The target is an acyltransferase from Neisseria.

Target sequence: MRCLHHRLRKISLHNVQVQFFGKNNRVVLHNNSALKNTFIEFKGNNGTFSIGEKAGIFGTFRVGHDCNIKIGNGVTSTNPVYVTCAEKTNIHIGNDCILATNNQIRTDDSHGIYDLDTGKRLNRSKDIFIGDHVWLAYGATVLGGAHIGNGCVLGAFSLAKKQFPENCVLAGVPAKVVPPSFAQ

Starting minibinder: MRVRVVELDDDEITIRFSYNGIDIYVTADADGDLEVEIEDNPEADGVITLDSDMEVFTDDDDDDLDDDE

Folding the sequences together gives this model.
């Protein structure tokens, strides 16, 4: 009986730029992951960007203060995507997701919006959770507070900001669950 | 870039080296999982460009059974 020979483990970085404006930030890369033509920016302290096994990613990732971007195993993008995490939030992208051109995934609105009467901030950043086996189609956007269940498809140019159950097709601005065409 | 696993300690080994404003830690465990961490260090300044493959391998002596020929 014959066992496997040896295992090659490789992490590939091609034209990957990292910029640290704060301290205690880190990039974590796992077995056979790859980053190509990618920019990772840490805008504050205590941020983490991690990419899982066999994932291959292309894009721009901005990590704010006390923020984490976690990209699961086998996640792929063949064209640039844009992910921004701010104001002590987390972005979780599950295993085996497919990201398409110009996907935008961001927890923040870039600027604060305040109630004129109370002075309270109305648009604080909120976590994003994207489950396993999710396909984000061309130009789809995921905003803070979104929870996309496993196996969903977010249609082209759609915008998700709320919670959706697993195994749905989501489309529109704002996205809604698309009824199955199977009533026929 | 190429990194050779030198030693296991409690099923894990970590190798550290530093390059102009970043620290790179390569960790391999007994299950064969590879992790690379890239961190800033006190001398971090500006944009750091990385353009390398990091390869780690382990030998499995079971394959030696076929080398008699």
């Amino acid at each position: 009986m014959r066992c496997l020979h040896h295992r090659l483990r490789k992490i590939s970085l091609h034209n990957v730029q990292v910029q640290f404006f704060g301290k205690n930030n880190r990039v974590v890369l796992h077995n056979n992951s790859a980053l190509k033509n990618t920019f990772i920016e840490f805008k504050g302290n205590n941020g983490t960007f991690s990419i899982g096994e066999k994932a291959g990613i292309f894009g721009t990732f901005r990590v704010g203060h006390d923020c984490n971007i976690k990209i699961g195993n086998g996640v792929t993008s063949t064209n640039p995507v844009y992910v921004t995490c701010a104001e002590k939030t987390n972005i979780h992208i599950g295993n085996d997701c497919i990201l398409a051109t110009n996907n935008q995934i961001r927890t923040d609105d870039s600027h604060g919006i305040y109630d004129l009467d109370t002075g309270k901030r109305l648009n604080r950043s909120k976590d994003i959770f994207i489950g396993d086996h999710v396909w984000l189609a061309y130009g789809a956007t995921v905003l803070g507070g979104a929870h996309i269940g496993n196996g969903c498809v977010l249609g082209a140019f759609s915008l998700a900001k709320k919670q959706f159950p697993e195994n749905c097709v989501l489309a529109g601005v704002p996205a809604k669950v698309v009824p199955p065409s199977f009533a026929q | 870039m190429r990194v050779r696993v030198v030693e296991l300690d409690d099923d894990e080994i970590t190798i550290r080296f530093s390059y102009n404003g970043i620290d790179i830690y390569v960790t391999a465990d007994a299950d064969g999982d590879l992790e690379v961490e890239i961190e800033d260090n006190p001398e971090a300044d500006g944009v750091i460009t990385l353009d390398s493959d990091m390869e780690v391998f382990t030998d499995d002596d079971d394959d030696d059974l076929d080398d008699d020929e």

All structures and binding effects here are computed predictions, not laboratory measurements.

What happens when the binder, which starts without a reliable pose, takes E to A at position 35, L to E at 50, E to Y at 55 and D to N at 59?

The modelled interaction gets weaker, and the starting design remains the incumbent. The mutant has no reliable pose either, so contacts cannot explain the loss.

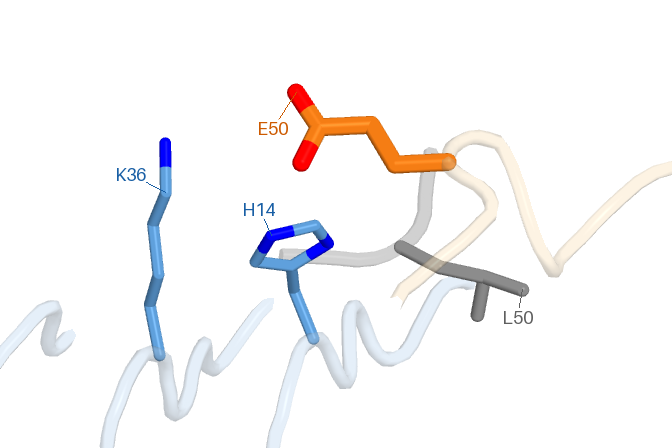
L to E at position 50 near target H14 and K36, with the old binder overlaid on the new pose (old side chain gray, new orange, target blue). The close-ups each come from a single predicted structure, whose polar contacts are dashed; a bond that most other predictions lack is treated as absent in the text.

Does D to E at position 53, in the fifth strand, make a difference?

Predicted binding stays about the same. The acid is a little longer, the pose is still uncertain, and the incumbent stands.

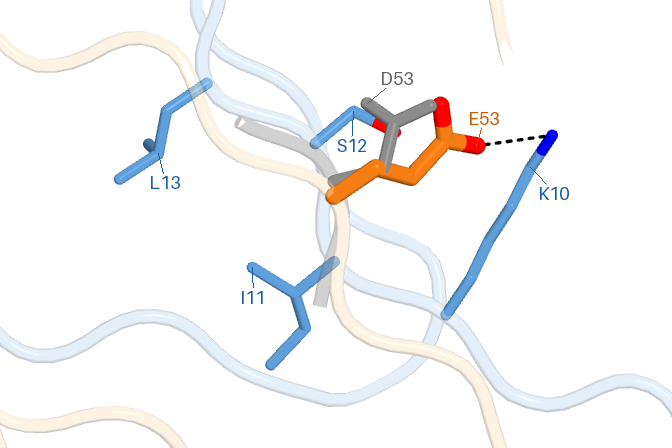
D to E at position 53 beside target K10 through L13.

How about I to K at position 48, in the same strand?

This is predicted to strengthen binding greatly, and the mutant becomes the incumbent. A defined pose appears, with binder K48 resting against target F20 and their backbones hydrogen-bonded. Lysine's long hydrocarbon stem may suit the aromatic ring while its charge stays in water. Isoleucine has the same backbone groups, however, so the contacts only partly explain the gain.

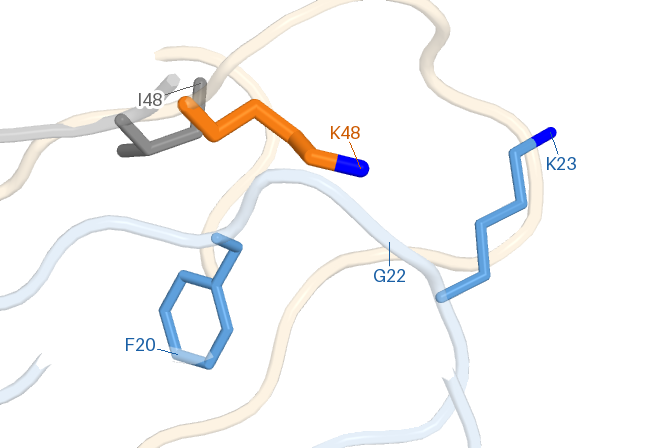
I to K at position 48 near target F20, G22 and K23, with the old binder overlaid on the new pose.

What follows from Y to E at position 19, D to E at 40, F to E at 57 and T to A at 58? Position 19 has no lasting contact. Position 40 touches target F20 and K23 and bonds to the N24 and N25 backbone, 57 touches target K10, and 58 pairs backbones with target R9.

The modelled interaction gets weaker, so the mutant is dropped. Position 58 keeps its pairing, but 40 loses its hydrogen bonds and 57 only grazes the target. Glutamate may be too long at 40 and a poor replacement for a ring at 57, though neither is tested alone.

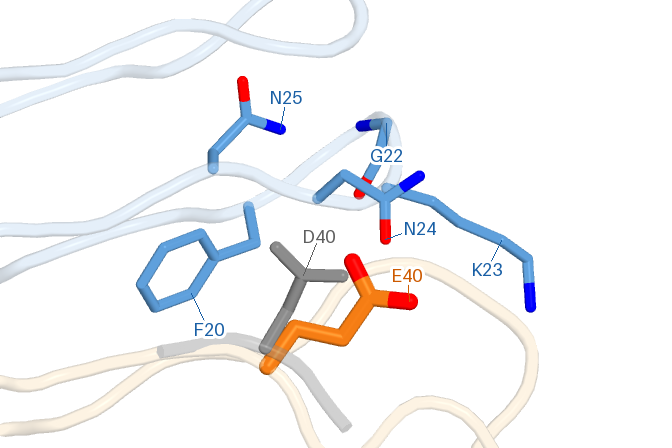
D to E at position 40 among target F20, K23, N24 and N25.

What of G to L at position 32, L to K at 34, D to A at 53 and D to N at 66? Position 32 grazes target R9, while 34 lies against target R9, K10 and I11 and pairs backbones with N31. Position 53 bonds to the target's N15 backbone, and 66 has no regular partner.

Predicted binding is much weaker, and the incumbent stays. The defined pose disappears. A charge beside hydrophobic target I11, or crowding where glycine sat, could be responsible.

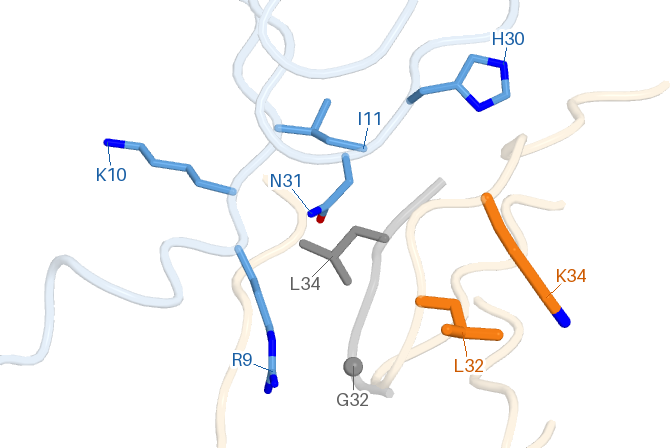
L to K at position 34 and G to L at 32, overlaid on the earlier pose near target R9, I11 and N31.

Does D to H at position 53 alone matter, given aspartate's bond to the target's N15 backbone?

The modelled interaction is about as strong, and aspartate is retained. Histidine instead touches and hydrogen-bonds to target H14, plausibly an even trade.

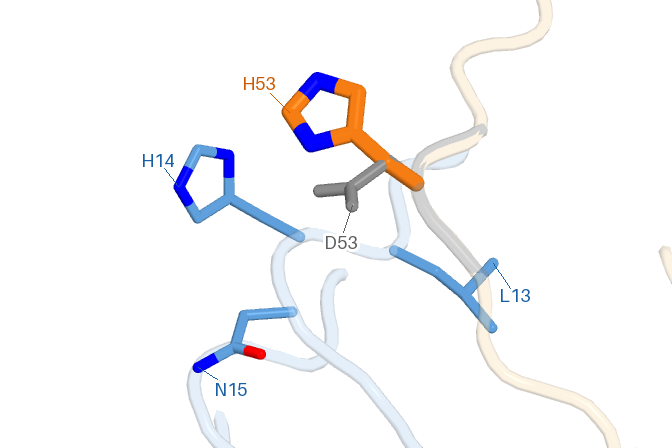
D to H at position 53 beside target L13, H14 and N15.

How does the binder fare with I to L at position 13, D to T at 51, S to V at 52 and F to Y at 57? Position 13 has no lasting contact, 51 hydrogen-bonds to target Q17, 52 pairs backbones with target N15 and V16, and 57 touches target K10.

The modelled interaction gets stronger, and all four substitutions pass into the new incumbent. Threonine meets target N15, valine keeps the pairing and adds contact with target L13, and tyrosine reaches target L8 as well as K10. Threonine and valine favor strands, so a steadier strand with broader packing is a likely reason, though no single substitution can be credited.

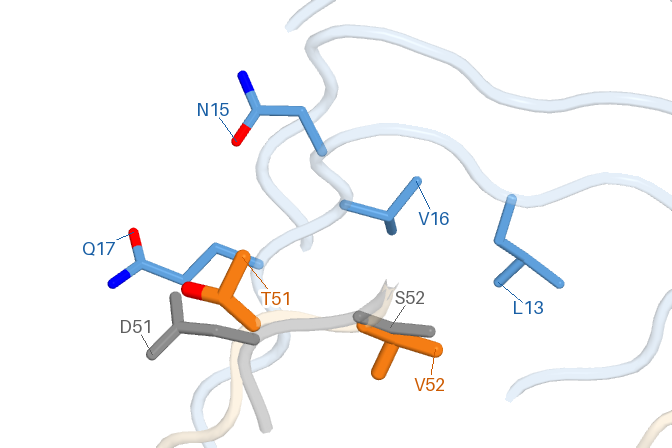
S to V at position 52 and D to T at 51 beside target L13, N15, V16 and Q17.

Position 58 pairs backbones with target R9, so what does T to S do there?

Predicted binding hardly moves, and threonine stays. Serine keeps the pairing, suggesting that the methyl group is dispensable.

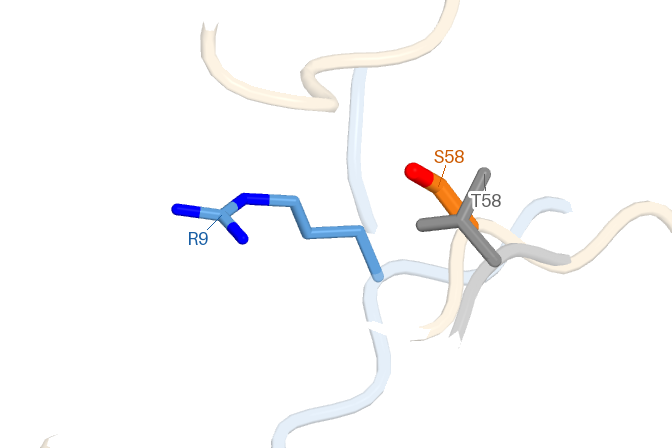
T to S at position 58 beside target R9.

What about D to N at position 33, where the fourth strand forms a salt bridge with target R9 and touches and hydrogen-bonds to N31?

No clear change in binding is predicted, so the incumbent holds. Asparagine hydrogen-bonds to both partners, which may compensate for the missing charge.

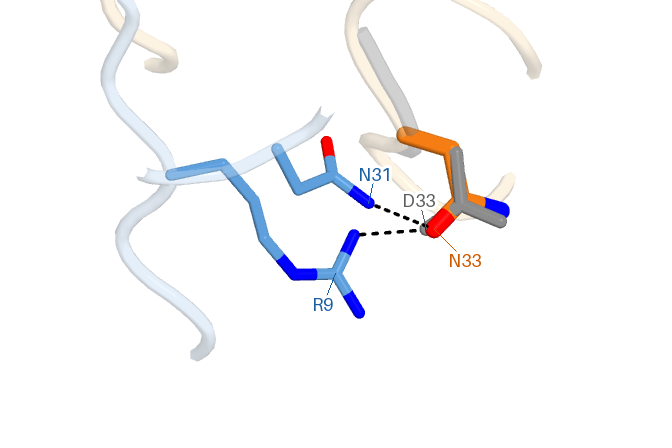
D to N at position 33 with target R9 and N31.

Does A to K at position 30, a loop site without a regular target partner, have an effect?

Modelled binding is essentially unchanged, and alanine remains. Lysine finds no partner either, probably leaving its charge in solvent.

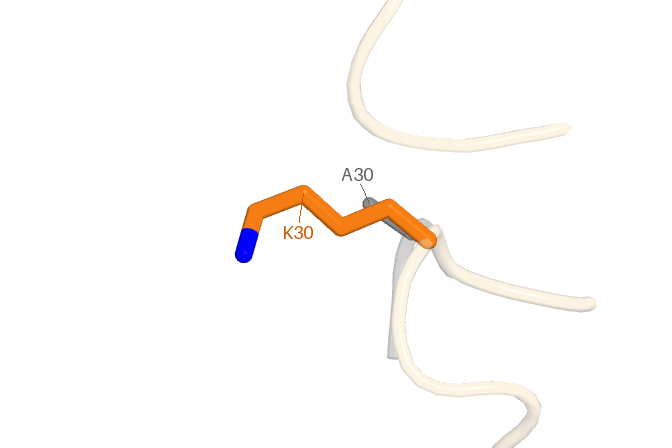
A to K at position 30, with no target residue near enough to draw.

What results from E to D at position 39, P to L at 42, E to M at 55 and D to E at 62? Position 39 lies against target R26, 42 grazes target K23, and 62 has no lasting contact. Position 55 forms a salt bridge with target K10 and a hydrogen bond with H14.

The combination is predicted to weaken binding and is set aside. Leucine engages target K23 and N24, but the shorter acid at 39 only brushes target R26, and methionine exchanges the polar bonds for contact with target S12. The losses may outweigh the gains, although their shares are unknown.

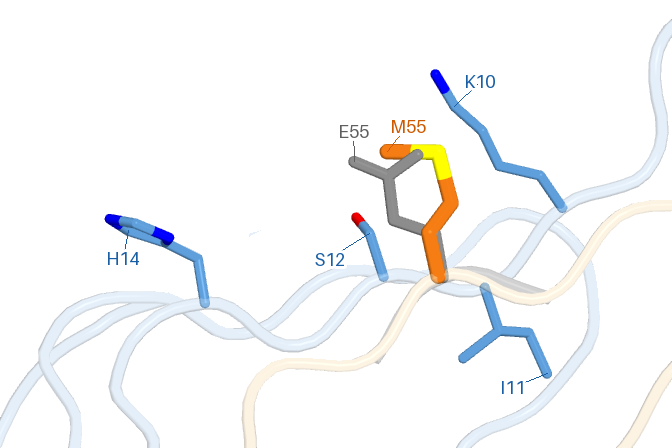
E to M at position 55 near target K10, S12 and H14.

What if the sole substitution is E to T at position 55, the partner of target K10 and H14?

The modelled interaction holds level, and glutamate is kept. Threonine still touches target K10 but makes neither polar bond. Those bonds thus seem dispensable, and losing them is unlikely to explain the previous mutant by itself.

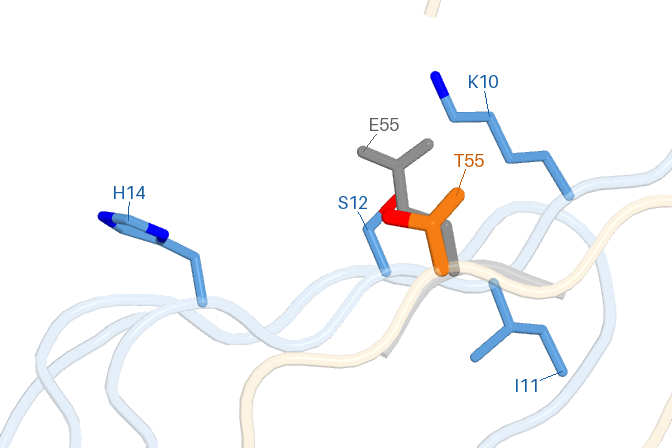
E to T at position 55 near target K10, S12 and H14.

How does D to V at position 67 play out, in a part of the acidic tail with no lasting target contact?

Predicted binding is much the same, leaving the incumbent in place. Valine is likewise unengaged, which probably explains the indifference.

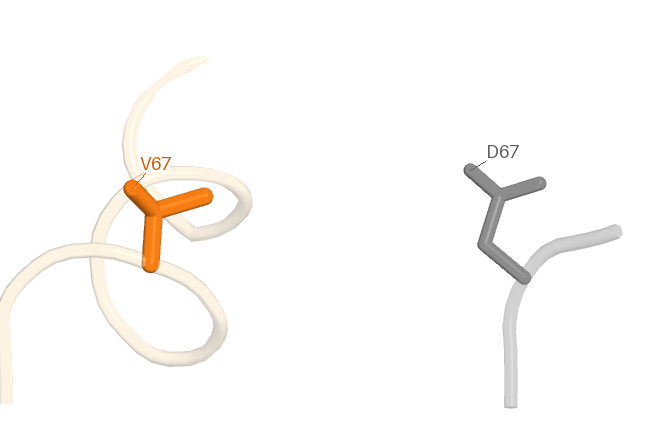
D to V at position 67, with the old binder overlaid on the new pose and no target residue near enough to draw.

And D to N at position 53, which bonds to the target's N15 backbone?

The substitution is neutral for modelled binding and is not adopted. Asparagine preserves the bond, so, as with histidine, the negative charge appears unnecessary.

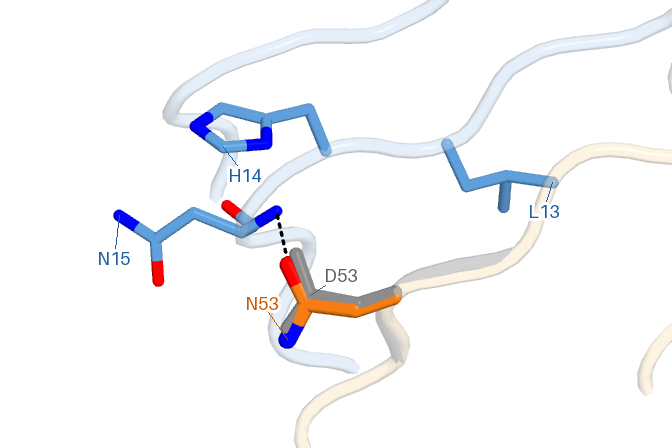
D to N at position 53 beside target L13, H14 and N15.

What comes of E to D at position 37, D to E at 45, L to V at 50 and D to E at 63? Position 37 forms a salt bridge with target R26 and touches V28, 45 bridges to target K23, 50 pairs backbones with target V18, and 63 has no regular partner.

Together they leave predicted binding about level, and the incumbent continues. The bridge to target R26 and the backbone pairing survive. Position 45 loses its bridge, but binder E35 gains one to target R26, perhaps offsetting the loss.

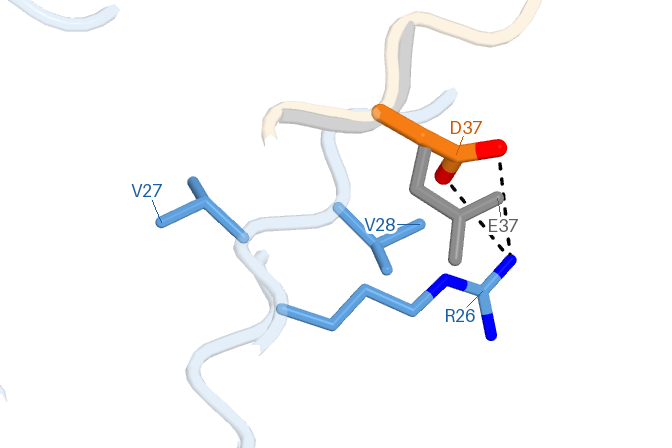
E to D at position 37 beside target R26, V27 and V28.

How do I to M at position 22, A to G at 44, E to K at 55 and D to E at 62 work out? Position 22 touches target F20, 44 grazes target K23, 55 bonds to target K10 and H14, and 62 is unengaged.

The modelled interaction gets far weaker, and the mutant is discarded. Methionine still meets target F20 and glycine's backbone bonds to target K23, but lysine only skims target I11 and S12. Since threonine is tolerated at 55, repulsion from target K10 is a likelier cause than the missing salt bridge, though the other substitutions may contribute.

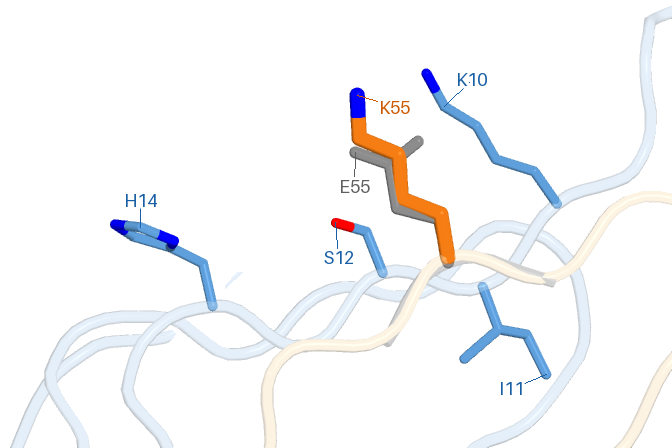
E to K at position 55 near target K10, I11, S12 and H14.

What is the effect of D to P at position 31, G to D at 32, V to I at 36 and L to F at 50? The backbone at 31 bonds to target R9, and 32 grazes target R9 and N31. Position 36 sits against target I11 and L29, pairing backbones with the latter, while 50 pairs with target V18.

These are predicted to weaken binding sharply, and none is kept. Positions 31, 36 and 50 retain their contacts. The new aspartate bridges to target R9, while binder D33 loses that bridge and lies near the like-charged target E53. Binder I38 also loses touch with target F20. Backbone strain or crowding is possible, but the contacts do not fully explain so large a drop.

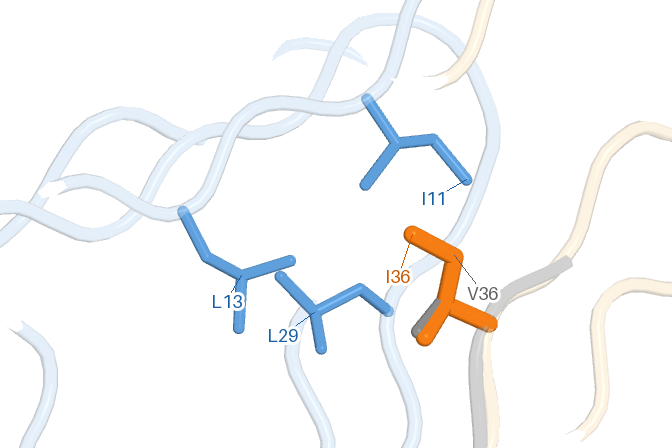
V to I at position 36 among target I11, L13 and L29.

The best design overall combines I to K at position 48 with I to L at 13, D to T at 51, S to V at 52 and F to Y at 57. It has a confidently modelled interface and is predicted to bind far more strongly than the start.

Final sequence: MRVRVVELDDDELTIRFSYNGIDIYVTADADGDLEVEIEDNPEADGVKTLTVDMEVYTDDDDDDLDDDE

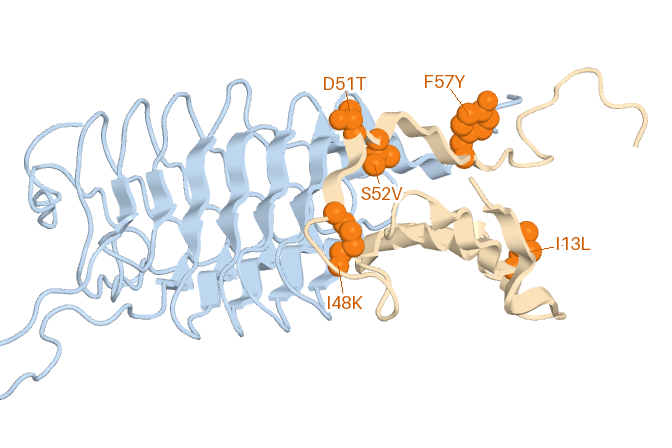
The final complex, with the target pale blue, the binder pale orange and side chains that differ from the start as orange spheres.

The predictions favor a binder whose fourth and fifth strands pair with the target's backbone through positions 34, 36 and 38 and the even positions from 48 to 58. Hydrophobic side chains at 22, 34, 36 and 38 cover target I11, F20, V27 and L29. Lysine at 48, beside target F20, is the only substitution with a gain of its own, while threonine at 51, valine at 52 and tyrosine at 57 are favored as part of a group. Acids at 33, 37, 45 and 55 face target R9, R26, K23 and K10 respectively, although neutral polar residues serve about as well at 33 and 55, and also at 53.

The warnings all come from combined substitutions and are therefore tentative. The predictions argue against replacing glycine at 32, putting a charge at 34 or 57, changing the length of the acids at 39 and 40, or placing methionine or lysine at 55.